User: The target is a bacterial GYD domain-containing protein.

Target sequence: MKWSVSVVAEGDRETTLDEIVALADAVATMSGIASGYGSMSYGAQMVIEAISADAAVEIAVPAFIQAAATANLPSWPVTRAEVIGEEQDMLDEE

Starting binder: PSEMELLRLAENLTKEAQEKGLMPFELMRRMNRTLKRIKDPEERRFLIYVFSIYLEEYIEWYKAASQ

Backbone model:
């Protein structure tokens, strides 16, 4: 089962476009989209495979932190993680 | 493609997604596929920024529509 999870980290300065681009490249493997340019944050929406919404958040937060580290972003605390929706792998047989 | 063309591309992509009622993950997949086609670093930078704006708006619409 696939979930769309939004994760945001907040810090003490505005992020740059280069930082958001690097994050976008790091989360592309999860069909992710990075955000936060010009704000005091960076974030991503990610597609996470998990058995439940709670499990999806538990997977997404570490994956986001790793993606941010890969993108050489500052280690800012995660302040928000939100499940947006789910994908049913088998829709219907009717 | 110019900045105007990239803006139109993003707008058309999100309008089509909204008309079809796509889940946010479906729009995200389409956005990433589009980004793979754009090779110029400056065009990629601009489109990544624009997609971030359009996706945030799309998610707000989707959340409101699914209440």
């Amino acid at each position: 089962m696939k979930w769309s999870v939004s994760v945001v980290a907040e810090g003490d300065r505005e992020t740059t476009l280069d930082e958001i681009v690097a994050l976008a490249d790091a989360v592309a493997t999860m069909s992710g989209i990075a955000s936060g340019y010009g704000s005091m944050s960076y974030g991503a929406q990610m597609v996470i495979e998990a058995i439940s919404a709670d499990a999806a958040v538990e997977i997404a937060v570490p994956a986001f932190i790793q993606a941010a580290a890969t993108a050489n972003l500052p280690s800012w605390p995660v302040t928000r993680a939100e499940v947006i929706g789910e994908e049913q792998d088998m829709l219907d047989e009717e | 493609p110019s900045e105007m063309e990239l803006l139109r591309l993003a707008e058309n992509l999100t309008k089509e997604a909204q008309e079809k009622g796509l889940m946010p993950f479906e729009l995200m997949r389409r956005m990433n596929r589009t980004l793979k086609r754009i090779k110029d670093p400056e065009e990629r930078r601009f489109l990544i920024y624009v997609f971030s704006i359009y996706l945030e708006e799309y998610i707000e619409w989707y959340k409101a529509a699914s209440q």

Advisor: Every structure and effect on binding here is a prediction model's best guess, not a measurement.

User: What does M23V+R45W do in the first round?

Advisor: Binder loop residue M23 grazes target G85 and E86, while R45 on helix 3 rests on target L17 and V21 and salt-bridges D18. The pair is predicted to weaken binding greatly. No reliable bound arrangement emerges; losing the salt bridge may contribute, but neither edit is isolated.

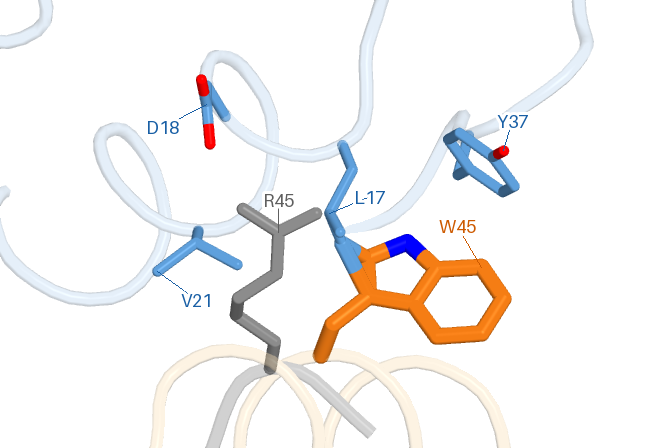
R45W near target L17, D18 and V21, with the old side chain gray, the new one orange and target residues blue. Here and below, any dashes link polar atoms that lie close in one sampled model; some don't hold up in repeat predictions, and the text doesn't count them.

User: What about M28T?

Advisor: M28, on binder helix 2, lies against target I33, Q45 and M46. Predicted affinity holds about level, so methionine stays. Threonine meets target G32, I33 and V47, apparently an even trade.

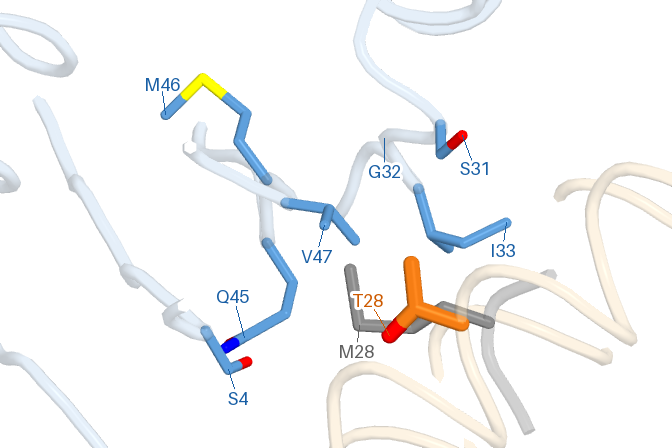
M28T near target G32, I33, Q45 and V47.

User: And N32M, one turn along?

Advisor: Binder N32 hydrogen-bonds to the backbone of target S31 and G32. Predicted affinity falls sharply. The binder has no dependable placement, possibly because methionine cannot replace hydrogen bonds that this version relies on.

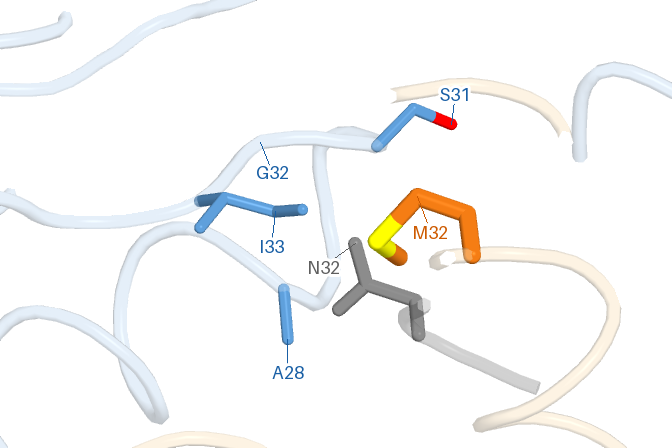
N32M near target S31 and G32.

User: How does F25W fare?

Advisor: F25, also on helix 2, only brushes target V47. The edit is predicted to strengthen binding and enters the working design. Tryptophan settles against target K2 and V47, its larger ring probably covering surface that phenylalanine hardly reaches.

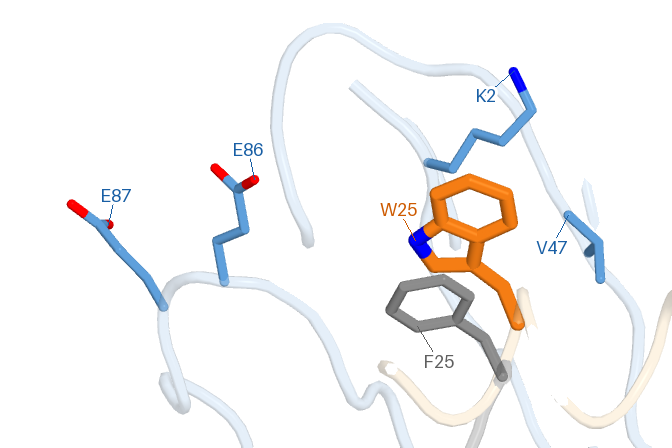
F25W near target K2 and V47.

User: What happens with Y49I+Y54L on helix 3?

Advisor: Binder Y49 leans on target Y37, while Y54 has no consistent target contact. Predicted affinity rises, and both edits are kept. I49 reaches target L17 as well as Y37, and L54 still lacks a steady partner. Better hydrophobic packing at 49 is plausible, though an indirect effect from 54 cannot be excluded.

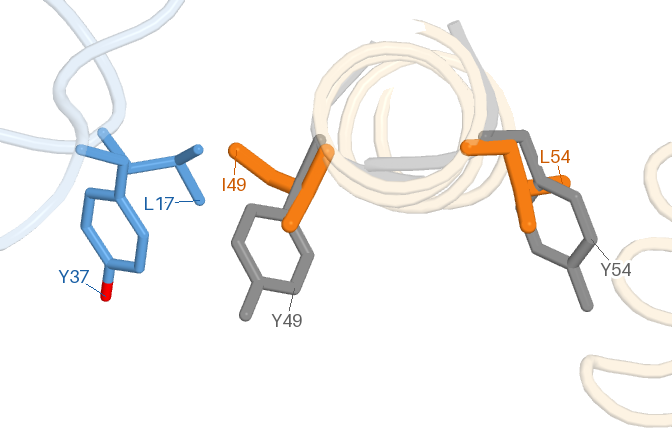
Y49I+Y54L with target L17 and Y37.

User: What about M28I+R29E?

Advisor: Binder M28 now contacts target I33, Q45, M46 and V47, and its neighbor R29 skims target K2 and S31. Predicted binding is essentially unchanged, so neither edit is kept. E29 forms a salt bridge with target K2, perhaps offset by losses: I28 misses target M46, and binder N32 loses its hydrogen bond to target S31.

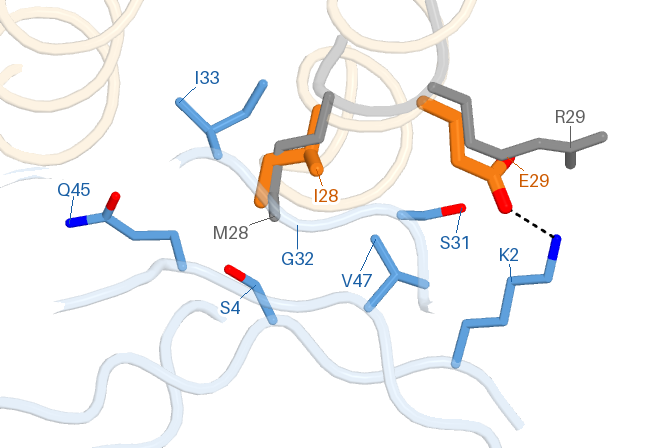
M28I+R29E near target K2, I33, Q45 and V47.

User: And R29E+N32M?

Advisor: Binder R29 sits loosely by target K2, and N32 bonds to the target backbone at S31 and G32. Together the edits are predicted to strengthen binding, and both join the working design. E29 pairs with target K2, while M32 rests on target A28 and S31. The salt bridge may compensate for the lost hydrogen bonds, although the edits kept since N32M was tried alone could also explain the reversal.

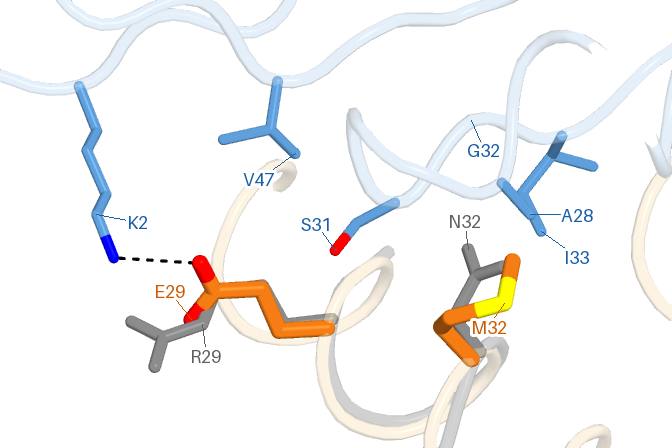
R29E+N32M near target K2, A28 and S31.

User: What does M28I+S52G do?

Advisor: Binder M28 touches target Q45, M46 and V47, and S52 on helix 3 sits against target S35. Predicted affinity rises, so both carry forward. I28 retains target Q45 and V47, while G52 lightly meets the target strand from I33 to S35. Binder M32 gains target I33, binder I49 gains target I20, and binder E56 hydrogen-bonds to target S35. Glycine may let the helix sit closer, but this round does not separate the edits.

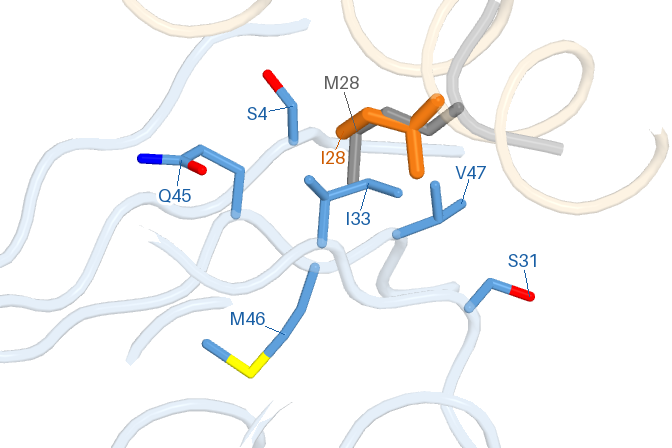
M28I near target Q45, M46 and V47.

User: How about M23H in the loop?

Advisor: Binder M23 now lies on target G85. Histidine is predicted to weaken binding and is dropped. It adds hydrogen bonds to the backbone of target I84 and E86, but binder P24 loses contact with target I84. The new bonds may not repay that loss and the cost of burying a polar group.

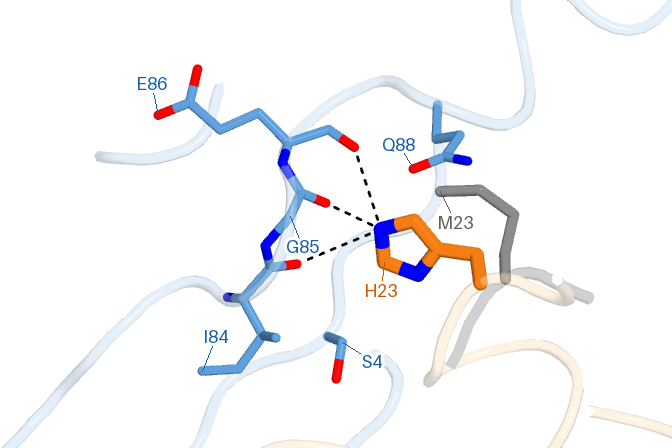
M23H near target I84, G85 and E86.

User: What comes of W25R+R45E?

Advisor: Binder W25 covers target K2 and V47, while R45 pairs with target D18 and touches V21. Predicted affinity falls. R25 keeps both neighbors, but E45 retains only target V21. Each edit puts a charge near a like charge on the target, so either could be responsible.

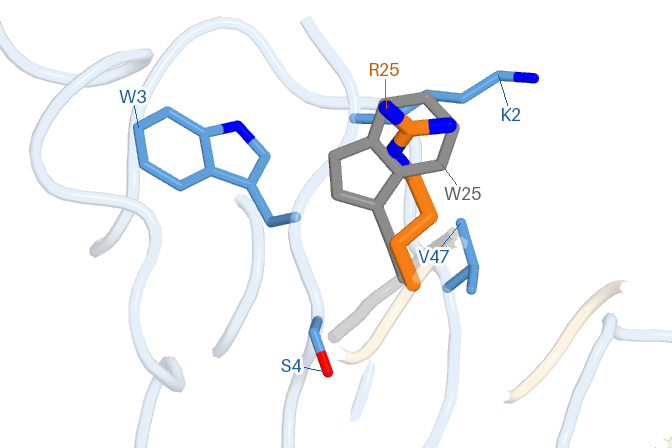
W25R near target K2 and V47.

User: And R45E+G52E?

Advisor: Binder R45 has its salt bridge to target D18, and G52 just grazes the target strand. A large fall in affinity is predicted. E45 now faces the negative D18, and E52 hydrogen-bonds to the backbone of target G36, while binder I49 and E56 lose target I20 and S35, respectively. Repulsion and crowding could both contribute.

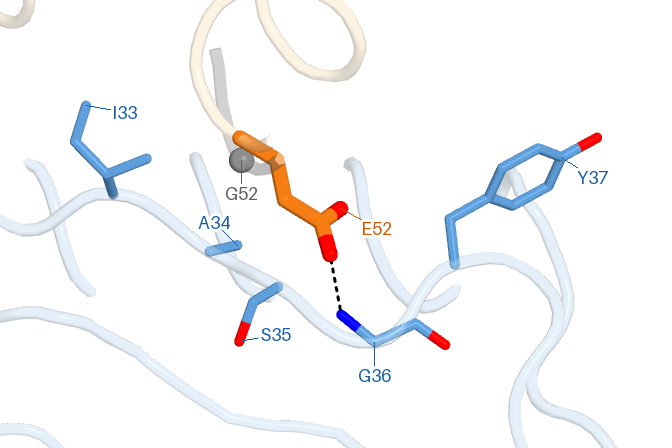
G52E near target S35 and G36.

User: What does S66N do?

Advisor: S66, near the end of binder helix 3, makes only glancing contact with target D89. The edit is predicted to strengthen binding and joins the working design. Asparagine touches D89 just as lightly, so the contacts do not explain the gain.

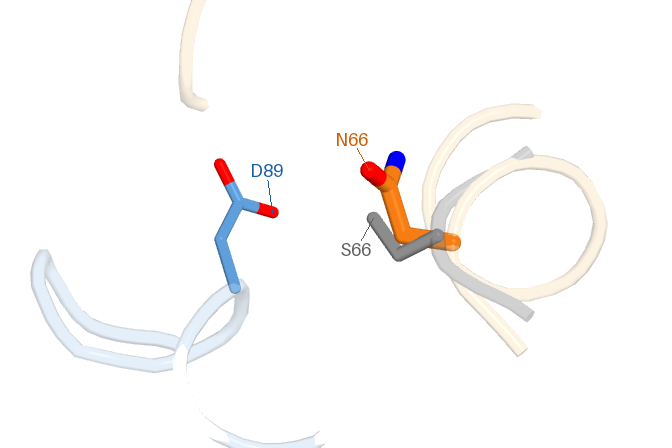
S66N near target D89.

User: How does M23N fare?

Advisor: Binder M23 rests on target G85 and E86. Predicted affinity falls. Asparagine gives up that packing and only brushes target S4, suggesting it is too short and polar to replace methionine.

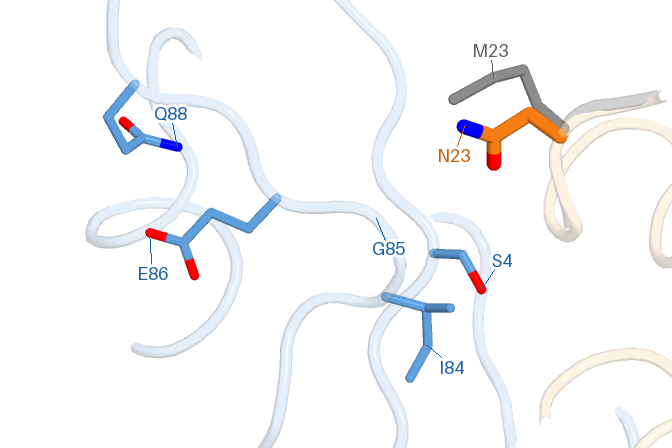
M23N near target S4, G85 and E86.

User: What about M23N+E56D?

Advisor: Alongside the same loop edit, this shortens E56 on helix 3, which hydrogen-bonds to target S35. The pair is predicted to weaken binding. N23 merely skims target S4, I84 and G85, and D56 loses the hydrogen bond, probably for lack of reach. The loop edit alone could account for the decline.

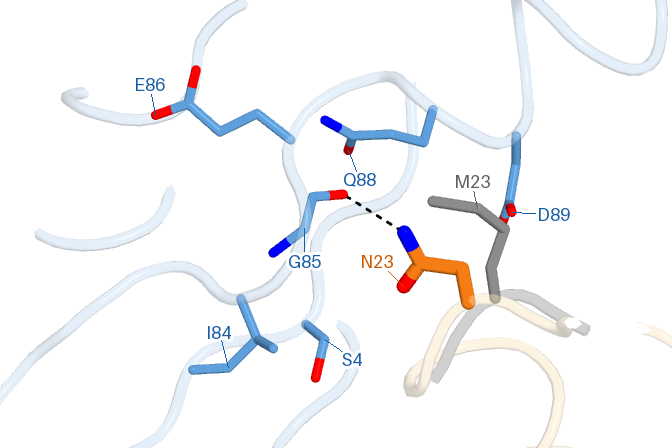
M23N near target S4, I84 and G85.

User: What happens with W25D?

Advisor: Binder W25 lies across target K2 and V47. Predicted affinity falls steeply, so tryptophan stays. Aspartate keeps only target V47. Although its charge could suit target K2, no salt bridge appears, and it is probably too small and polar to cover this patch.

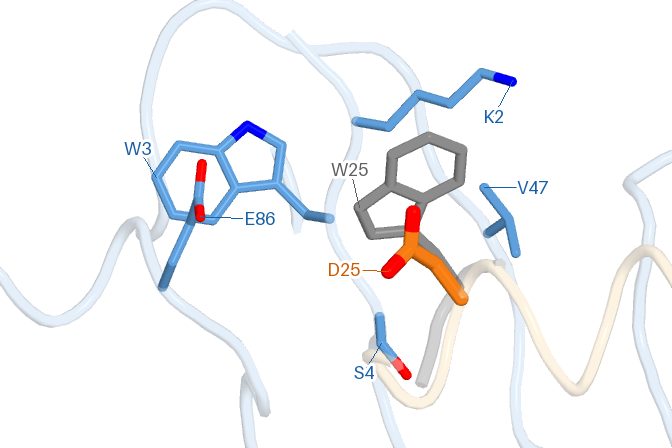
W25D near target K2 and V47.

User: And R44E+E56Q?

Advisor: On binder helix 3, R44 salt-bridges target D25 and E56 bonds to target S35. Predicted affinity hardly moves, and the working design stands. E44 sits near the like-charged D25, and Q56 touches S35 without the hydrogen bond, so both original interactions may be dispensable.

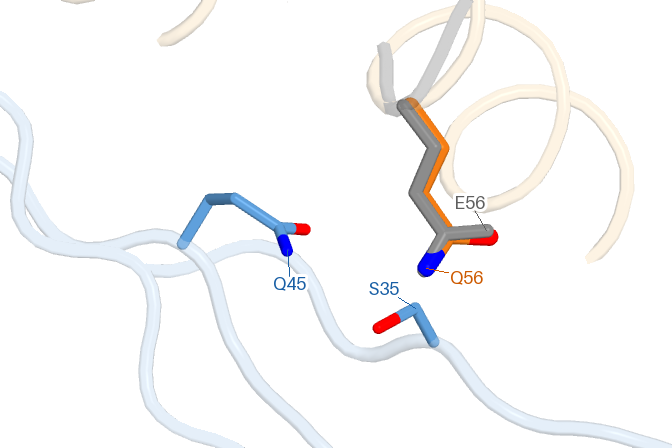
E56Q near target S35 and Q45.

User: What does G52Y do?

Advisor: Binder G52 lightly touches target I33, A34 and S35. Tyrosine is predicted to weaken binding greatly and is not kept. Y52 presses on target I20, A34, S35 and G36, and its backbone hydrogen-bonds to that of G36. However, binder M32 loses target A28, and binder I49 trades target I20 and Y37 for V21. The bulky ring probably displaces the binder from its seat.

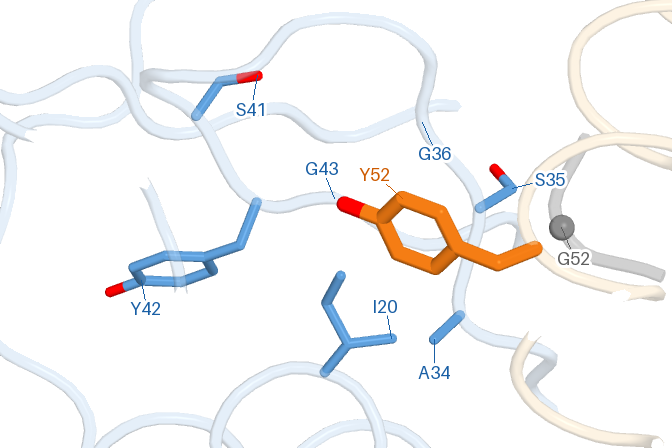
G52Y near target I20, A34, S35 and G36.

User: Which design comes out best overall?

Advisor: The working design, carrying F25W+M28I+R29E+N32M+Y49I+S52G+Y54L+S66N, is predicted to bind far more strongly than the start, with a confidently modelled interface.

Final binder: PSEMELLRLAENLTKEAQEKGLMPWELIERMMRTLKRIKDPEERRFLIIVFGILLEEYIEWYKAANQ

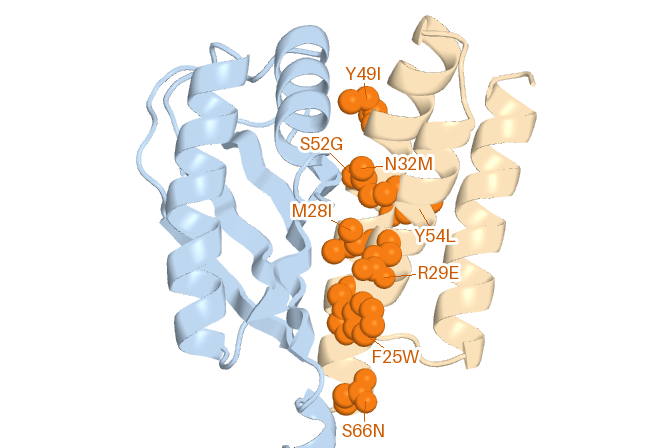
The final complex, with the target pale blue, the binder pale orange and side chains that differ from the start as orange spheres.

User: What does this target want from a binder?

Advisor: The predictions favor hydrophobic packing from two helices, supported by complementary charges. On binder helix 2, that means a large aromatic at 25 over target K2 and V47, and glutamate at 29 for target K2 together with methionine at 32 on target A28, S31 and I33. Position 28 tolerates methionine, threonine or isoleucine. In the preceding loop, methionine at 23 suits target G85 and E86.

On binder helix 3, the predictions favor arginine at 45 beside target D18, an aliphatic side chain at 49 against target L17, I20 and Y37, and glycine at 52, though much of that evidence comes from paired edits. Asparagine at 66 is favored for no evident reason.

They argue against polar replacements at binder position 23, charged ones at 25, an acid at 45, bulk at 52, and N32M without supporting edits. Extra contacts at one position seem of little use when they disturb the packing around it.